The binder covers two helical stretches and their adjoining loops on thioredoxin 1 from an unclassified Pseudomonas, a surface that mixes glutamates with aromatic and small residues. The binder is an antibody Fv, numbered sequentially along each chain. All structures and binding outcomes here are computed, and none comes from measurement.

Target sequence: MQTAYQPETFDHDTLLHDSGLLLMEFGTNWCVHCQAARQYLLPVLAEYPQVRHLQIEDGPGRRLGRAYKVKLWPTMVFLRDGQEVARLVRPSHTGLIEEAFEQLAGQG

Starting design: VH: EVQLVESGGGLIQPGGSLRLSCVVSGFTFSLPAPSWIRQAPGKGLEWVSVIRRDGRINYADSVKGRFTISRDSSQNTLYLQMNSLRAEDTAVYYCARLHTLNHAWGQGTLVTVSS VL: DIQMTQSPSPLSASVGDRVTITCQASQDVLLALNWYQQKPGKAPKLLIHDAFNLYAGVPSRFSGSGSGTDFTFTISSLQPEDIATYYCQQRFRSKRTFGGGTKVEIK

The predicted pose of the binder on its target:
Amino acid sequence: MQTAYQPETFDHDTLLHDSGLLLMEFGTNWCVHCQAARQYLLPVLAEYPQVRHLQIEDGPGRRLGRAYKVKLWPTMVFLRDGQEVARLVRPSHTGLIEEAFEQLAGQG
Amino acid sequence: EVQLVESGGGLIQPGGSLRLSCVVSGFTFSLPAPSWIRQAPGKGLEWVSVIRRDGRINYADSVKGRFTISRDSSQNTLYLQMNSLRAEDTAVYYCARLHTLNHAWGQGTLVTVSS
Amino acid sequence: DIQMTQSPSPLSASVGDRVTITCQASQDVLLALNWYQQKPGKAPKLLIHDAFNLYAGVPSRFSGSGSGTDFTFTISSLQPEDIATYYCQQRFRSKRTFGGGTKVEIK
């Protein structure tokens, strides 16, 4: 499990051809809101080992942050086979996060 | 609003079997992932089992191997098949959606295991 | 499994008193801790989720605090309608274990 935000190593077009279940979390290592949201995310994330979790550094000049129109940190984007199915901005309780994971990993 | 209605409780002898049902209504397309929770007379709450939307299942150790949770999404129904029943399984069984945004409990159905 | 230990049990207090109930988890559950109220003959009601967030419609005299393994539930001024049994529950793992309960009674 990634524990620090990193610069992106791929572009938006690469993501459109990706398969599987992905949570992209945009933010920075210095973001207080990012640290706060982690306490709500981790219990839920632990129950979904099939979901890849990437922490993508955002800021001036970051292409992925612009492509997904990230404005506040953290922004959590949930992708199924490259397509966004849910999004959370500064989530403050596990119920919102659980619902997003259910949408991402749901059978219907 | 989401509503949950349990049924199937009754009196059964030790070693017997019983199937509980929970019908879920007042929700949109997909069945939520409710849990079974029980409460023995005069005792506290005990979580029993869950089946998640993605099909993953968990059981309390006290019922593992004897109880089977399942669902029928076409009927919006959750089931609990209880086999090899023991006196300590006597309880009110609740079906509950333990979700912080849309929290709901059924009224409960009583299962009594007695000779 | 994660064991949840509540205290005190039972608890007697007067109307208007500040009531405090504690819950200890056998391992770190972060903020994944809920508090429920149950009155006789009724299904439990969620009061507090994620350690300190009030569920919709819950009066502000109820509050929660803590993280990790040690959690506290408080009624700032006990009312007669608050006579009930209170349970904590961890949501850190799929096995959503409950505490043993604390019955609150009026002196």

Each round is compared with the baseline, the best design up to that point. Binder residues are labelled heavy-chain or light-chain.

Round 1 combines heavy-chain L101S with light-chain A32G, and predicted affinity is lower. In the baseline, the CDR-H3 leucine packs on target H93, G95 and L96, and the CDR-L1 alanine rests on target P43. Both substitutions remove nonpolar surface, which may explain the loss, but the variant has no reliable pose and the two effects cannot be separated.

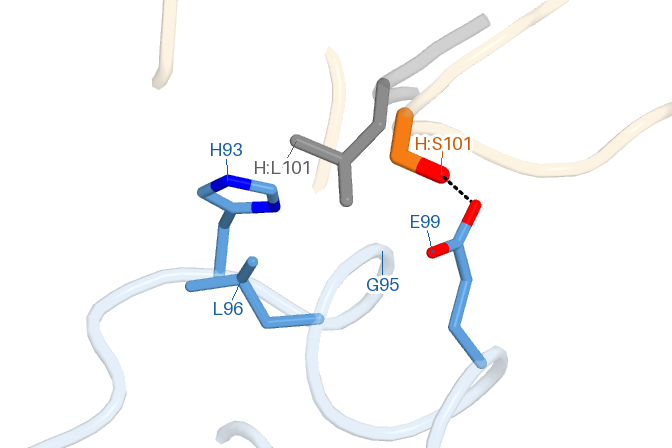
Heavy-chain L101S near target H93, G95, L96 and E99, with the old side chain gray, the new one orange and target residues blue. Each close-up shows one of several predicted models, with close polar atoms joined by dashes; the description keeps to bonds found in a majority of the models.

Round 2, light-chain L30M/D50P, also gives lower predicted affinity. The CDR-L1 leucine originally touches target P43, while the CDR-L2 aspartate lies against target Y40, H93 and T94 and hydrogen-bonds to both the side chain and backbone of T94. Proline cannot supply those side-chain bonds, although the methionine may also contribute. The model does not settle on a placement for this variant.

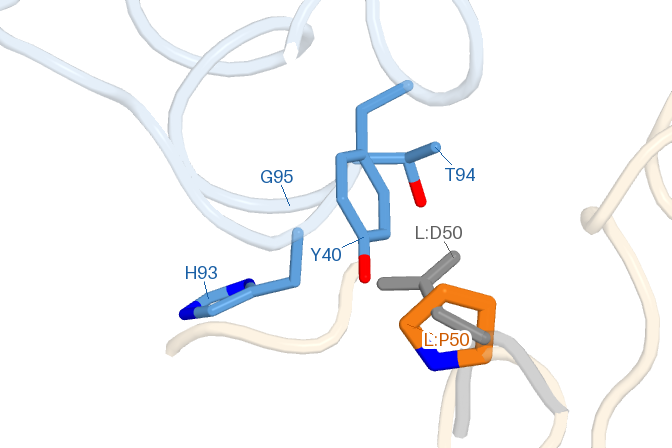
Light-chain D50P, laid onto the earlier design's pose, with target Y40, H93, T94 and G95.

Round 3 tests light-chain D50S alone, and predicted affinity is again lower. Serine can form hydrogen bonds, but it is shorter than aspartate and uncharged. With the docking uncertain, the likely reading is that a small hydroxyl cannot reproduce the carboxylate's hold on target T94.

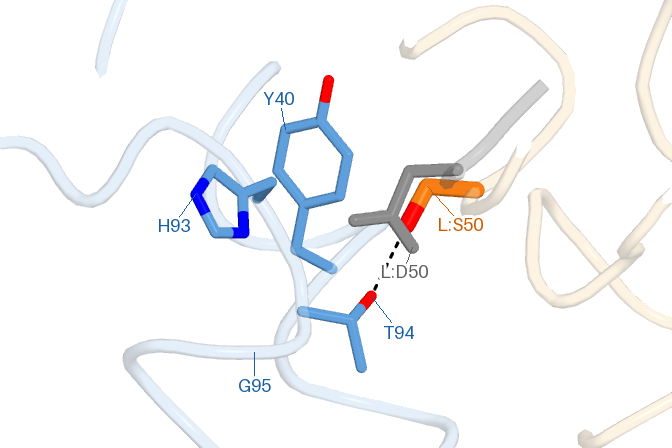
Light-chain D50S beside target Y40, H93, T94 and G95.

In round 4, light-chain F52Y/R91H lowers predicted affinity. The CDR-L2 phenylalanine only grazes target Y40, whereas the CDR-L3 arginine forms a salt bridge with target E98. Histidine is shorter and mostly neutral, so loss of that bridge is a plausible cause, though it is not isolated and the new contacts cannot be assigned.

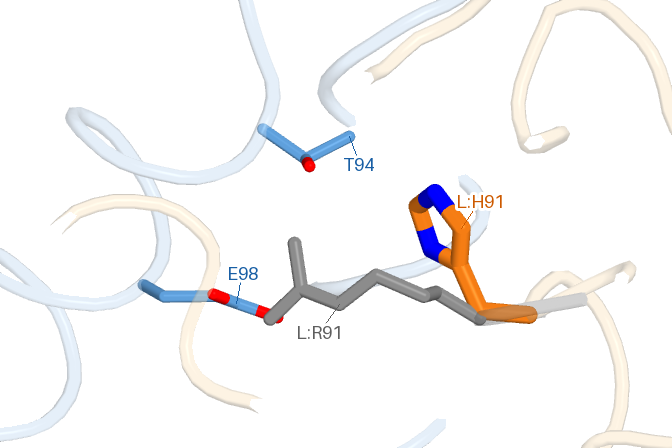
Light-chain R91H with target T94 and E98.

Round 5 introduces light-chain L31V, and predicted affinity is higher. This CDR-L1 position packs on target Q39 and Y40 both before and after, so the contacts do not explain the gain. The more compact valine may simply fit the helix surface better. L31V enters the baseline.

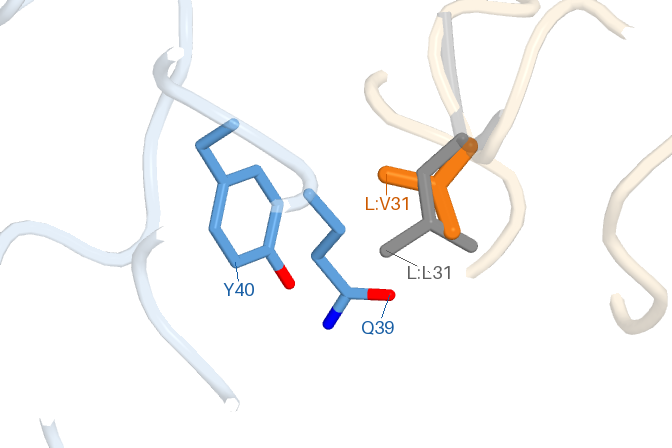
Light-chain L31V against target Q39 and Y40.

Round 6, heavy-chain R56S, leaves predicted affinity about the same. The CDR-H2 arginine hydrogen-bonds to the backbone of target E47 and packs on target Y48, while serine makes no lasting contact. CDR-H3 also adjusts, giving up hydrogen bonds to the backbone of target G95 as heavy-chain T100 gains bonds to target T94 and E98. The arginine appears dispensable, but the baseline is unchanged.

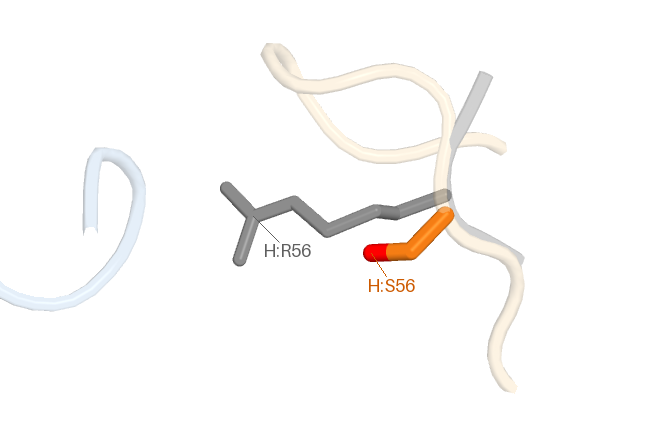
Heavy-chain R56S, with the old binder laid onto the new pose and no target residue near enough to draw.

With heavy-chain R56D and light-chain D50Y in round 7, predicted affinity is far lower. No dependable complex emerges. Tyrosine puts a bulky ring where the light-chain aspartate bonds to target T94, and the new heavy-chain aspartate brings negative charge toward target E47. The earlier single substitutions make light-chain position 50 the stronger suspect, but charge repulsion could add to the loss.

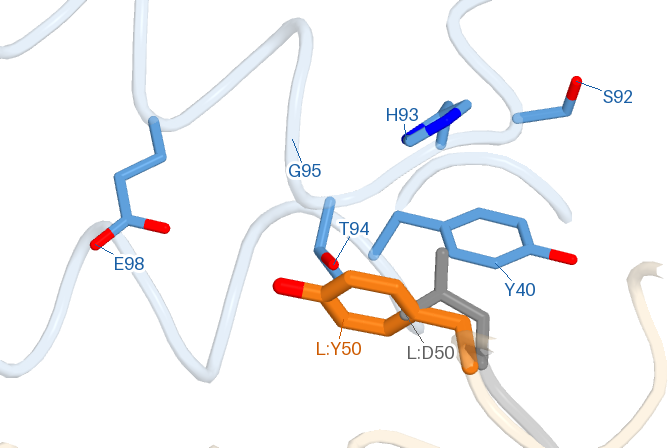
Light-chain D50Y, laid onto the earlier design's pose, among target Y40, S92, H93, T94, G95 and E98.

Round 8 makes light-chain R91S/R96H, and predicted affinity is far lower here too. In the baseline, both CDR-L3 arginines form salt bridges with target E98. Light-chain R91 also hydrogen-bonds to target T94, and light-chain R96 also pairs with target E47. The variant cannot be placed with confidence, and removing both charges probably leaves these glutamates without adequate partners.

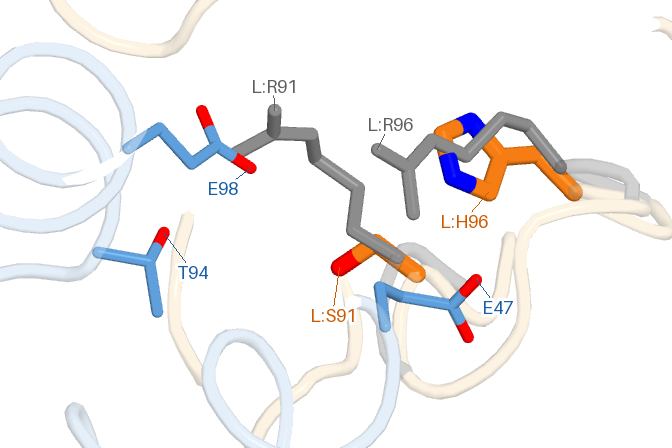
Light-chain R91S/R96H with target E47, T94 and E98.

Round 9 tests heavy-chain L101F, for which predicted affinity is lower. The leucine packs on target L96 in the current baseline, and the position of the phenylalanine is unresolved. Because the side chain stays hydrophobic, size or shape is the likely problem. Together with round 1, this suggests a preference for a medium aliphatic residue.

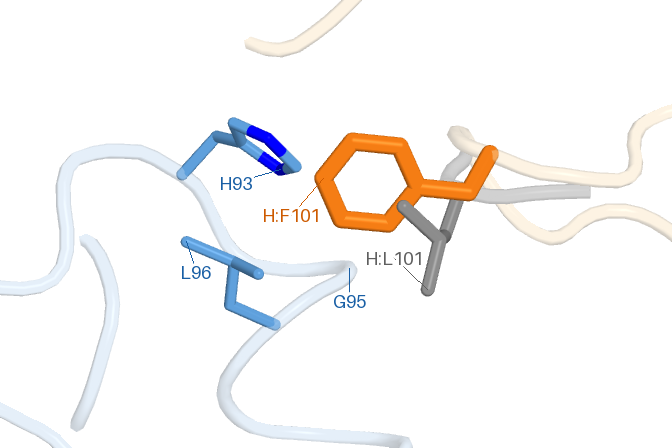
Heavy-chain L101F near target H93, G95 and L96.

Light-chain F52Y/F92E, in round 10, yields lower predicted affinity. The CDR-L3 phenylalanine packs on target P43, and glutamate would replace that ring with a negative charge on an already acidic face. The modelled complex is too uncertain to confirm this. Light-chain F52Y, at the fringe near target Y40, is shared with round 4 and cannot be excluded as a cause in either.

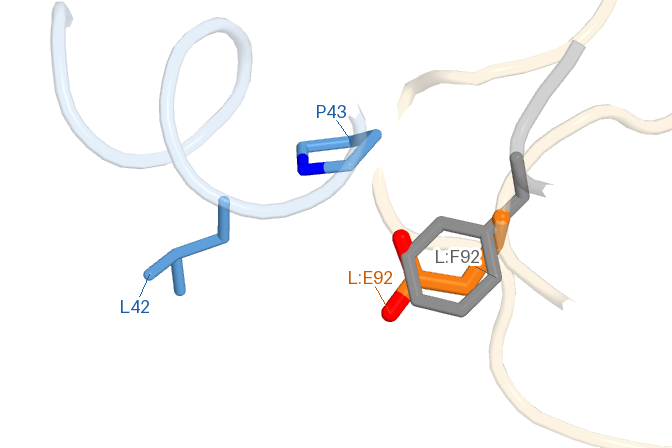
Light-chain F92E beside target L42 and P43.

Round 11 pairs heavy-chain R56I/T100Q, with little change in predicted affinity. Isoleucine, like serine before it, gives up the arginine's contacts with target E47 and Y48. In CDR-H3, the threonine's hydrogen bonds to target H93 and the G95 backbone give way to a glutamine that bonds to target T94 and packs on G95. Heavy-chain R52 gains packing on target Y48, and light-chain S94 a hydrogen bond to target E47. The exchanges appear to balance, and neither substitution is kept.

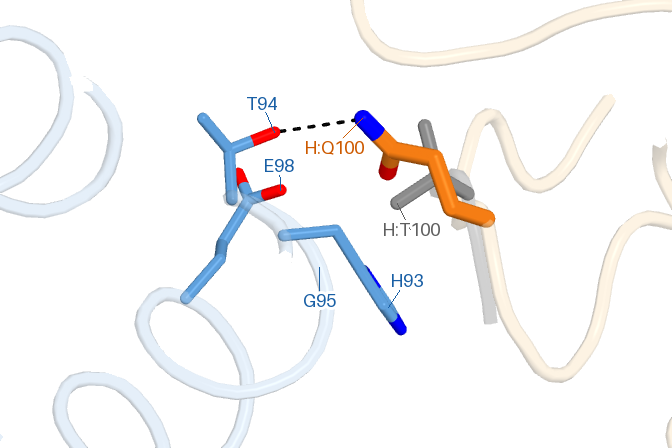
Heavy-chain T100Q with target H93, T94, G95 and E98.

In round 12, heavy-chain H99R and light-chain N53H give higher predicted affinity. The CDR-H3 histidine had contacts with target G95 and E99. Arginine instead forms a salt bridge with target E102, hydrogen-bonds to target Y48 and packs along target E98. In CDR-L2, an asparagine that scarcely reaches the target becomes a histidine that hydrogen-bonds to target Y40 and the S92 backbone and packs on target H93.

Heavy-chain R97 also gains a salt bridge with target E102, while heavy-chain R52 loses its bridge to target E47. Added positive charge among the glutamates and closer contact with the loop are both plausible benefits, and neither can be credited alone. Both substitutions join the baseline.

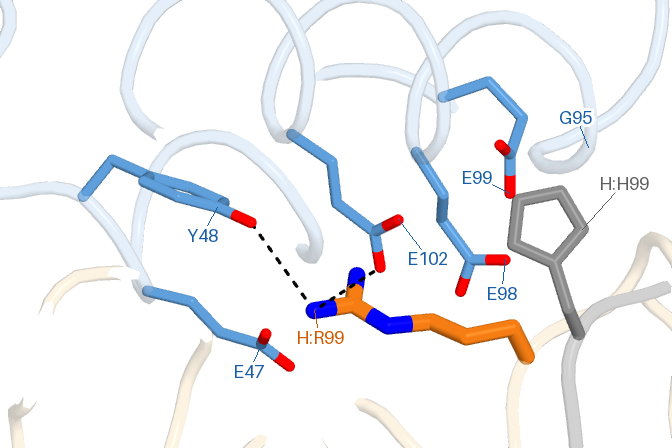
Heavy-chain H99R among target E47, Y48, G95, E98, E99 and E102.

Round 13 makes heavy-chain R53S, and predicted affinity is higher. The CDR-H2 arginine packs on target G106, away from the center of the site. Serine instead packs on target Y48 and hydrogen-bonds to target Q50 and the E47 backbone. Heavy-chain D54 now touches target P49, and heavy-chain R99 gains a salt bridge with target E98, although heavy-chain R97 loses one with target E99. A small side chain seems to let CDR-H2 settle against this target loop. R53S is carried forward.

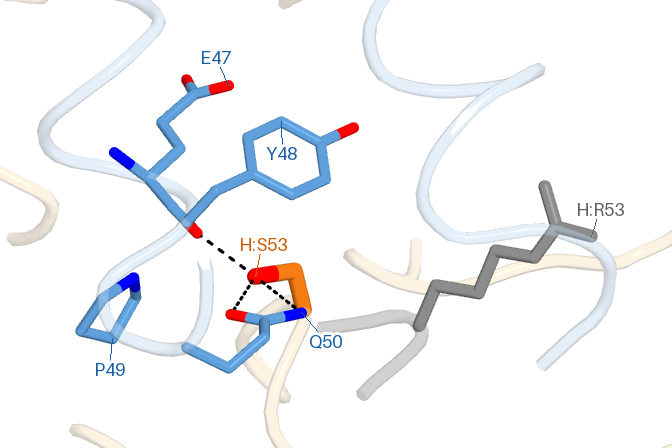
Heavy-chain R53S, with the old binder laid onto the new pose, beside target E47, Y48, P49 and Q50.

For light-chain V31S/A32L in round 14, predicted affinity is lower. Serine trades the valine's packing on target Q39 and Y40 for hydrogen bonds to Q39, and leucine touches target P43 as alanine did. Farther away, heavy-chain S53 loses its contacts with target Y48 and Q50, and heavy-chain R99 its bridge to target E98. Either the lost nonpolar contact or the added bulk may shift the Fv enough to disturb the heavy-chain side.

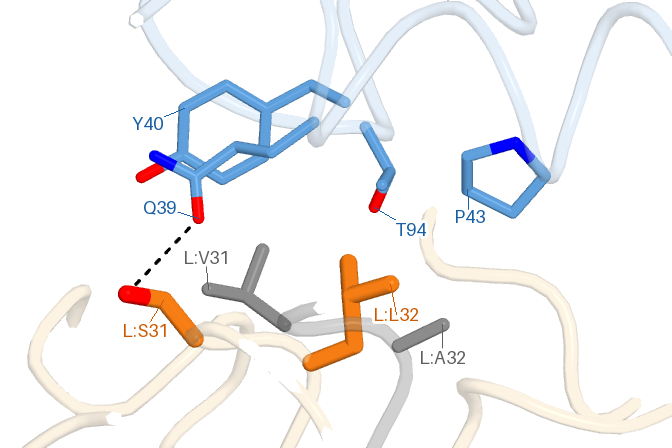
Light-chain V31S/A32L with target Q39, Y40, P43 and T94.

Round 15, heavy-chain P32A/S53A, is roughly level with the baseline in predicted affinity. The CDR-H1 proline only brushes target E47 and Y48, and its replacement makes no persistent contact. Alanine at heavy-chain position 53 keeps the packing on target Y48 without the serine's hydrogen bonds. Heavy-chain R99 loses its bridge to target E98, while light-chain F92 gains contact with target L42. Small size may therefore matter more than the hydroxyl, though the paired substitution limits that inference. The baseline stands.

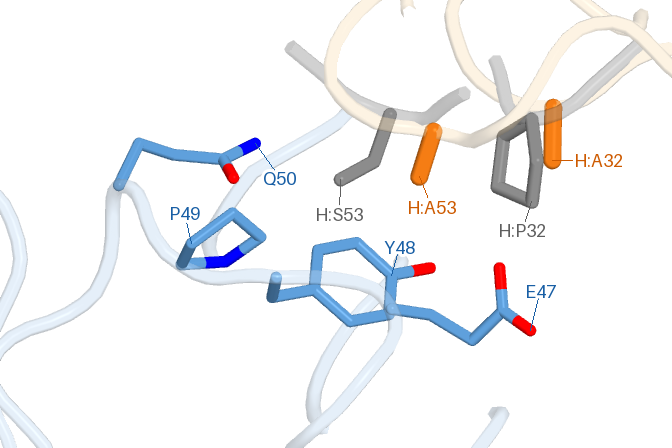
Heavy-chain P32A/S53A near target E47, Y48, P49 and Q50.

Round 16 combines heavy-chain T28N with light-chain H53F, and predicted affinity is lower. The CDR-H1 position stays clear of the target with either residue. In CDR-L2, phenylalanine packs on target Y40 and H93 but cannot keep the histidine's hydrogen bond to the target S92 backbone. That bond is the likelier source of the difference, suggesting that a ring alone is insufficient here.

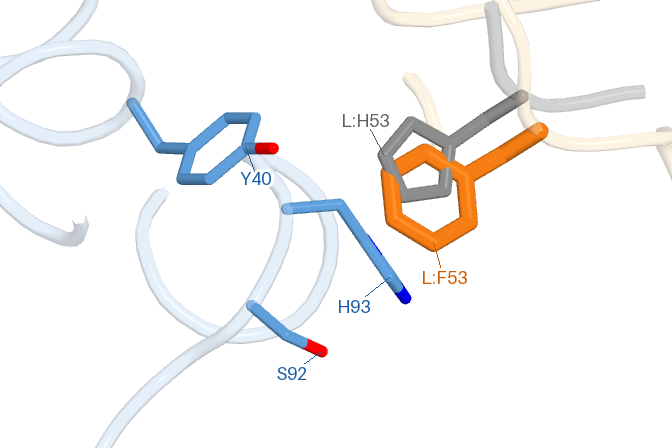
Light-chain H53F with target Y40, S92 and H93.

Heavy-chain S53T and light-chain R96L, in round 17, produce higher predicted affinity. Threonine retains the serine's contacts with target E47, Y48 and Q50 and adds a hydrogen bond from its own backbone to Q50. Leucine gives up the arginine's salt bridge with target E47 and has no stable target contact, while light-chain F92 gains packing on target L42. The gain cannot be assigned to either substitution, but light-chain R96 is evidently replaceable in a design that has light-chain R91 and heavy-chain R99. Both substitutions are adopted.

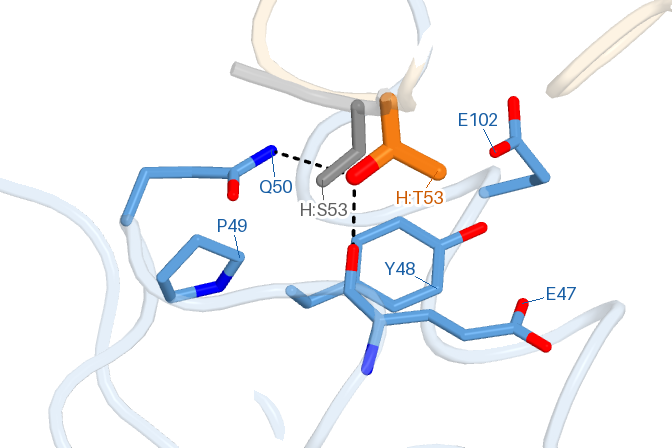
Heavy-chain S53T with target E47, Y48, P49, Q50 and E102.

Round 18 tests light-chain D50E, and predicted affinity is lower. Glutamate still packs on target Y40 and T94 and hydrogen-bonds to the T94 side chain, but it loses the bond to the T94 backbone and the packing on target H93. Nearby, light-chain H53 loses its bond to the target S92 backbone. With charge conserved, the extra methylene probably spoils a geometry that suits aspartate.

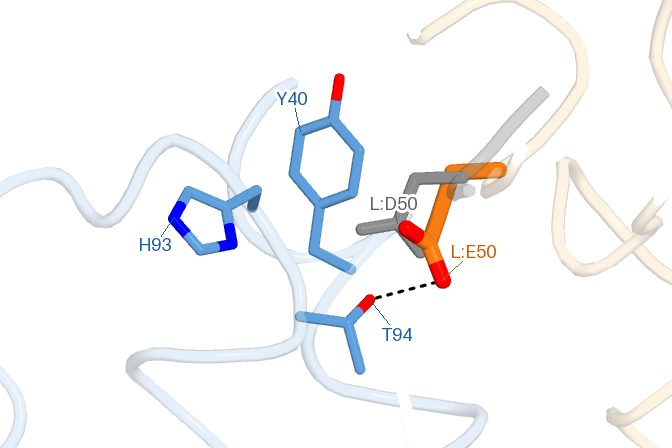
Light-chain D50E beside target Y40, H93 and T94.

The best design is that of round 17, which differs from the start by heavy-chain R53T/H99R and light-chain L31V/N53H/R96L. Its predicted affinity is far higher than that of the starting design, and its interface is modelled with confidence.

Final design: VH: EVQLVESGGGLIQPGGSLRLSCVVSGFTFSLPAPSWIRQAPGKGLEWVSVIRTDGRINYADSVKGRFTISRDSSQNTLYLQMNSLRAEDTAVYYCARLRTLNHAWGQGTLVTVSS VL: DIQMTQSPSPLSASVGDRVTITCQASQDVLVALNWYQQKPGKAPKLLIHDAFHLYAGVPSRFSGSGSGTDFTFTISSLQPEDIATYYCQQRFRSKLTFGGGTKVEIK

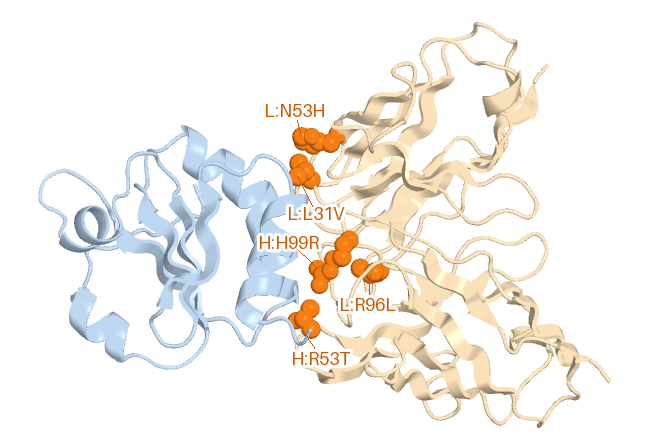
The whole final complex, with the target pale blue, the binder pale orange and side chains that differ from the start as orange spheres.

Against this target, the predictions favor a precise polar fit around target Y40 and S92 to T94. Aspartate at light-chain position 50 holds target T94, and every variant that replaces it has lower predicted affinity. Histidine at light-chain position 53 adds packing and hydrogen bonds beside it. The acidic patch of target E47, E98 and E102 favors well-placed arginines: light-chain R91 bridges E47 and E98, and heavy-chain R99 bridges E47 and E102. Arginine is not needed everywhere, since heavy-chain R56 and light-chain R96 can each be replaced, and heavy-chain position 53 does better with a small residue, such as threonine, against the target loop from E47 to Q50.

The helix face from target Q39 to P43 favors nonpolar packing from light-chain L30, V31, A32 and F92. On the other helix, the predictions favor leucine at heavy-chain position 101, while heavy-chain position 100 accepts threonine or glutamine near target T94 and G95. They argue against any change in length or charge at light-chain position 50, an aromatic ring at heavy-chain position 101 and removal of both CDR-L3 arginines together. Less certainly, because the evidence comes from paired substitutions, they also argue against new acidic residues on this face, polar or resized side chains at light-chain positions 31 and 32, and a ring that cannot hydrogen-bond at light-chain position 53.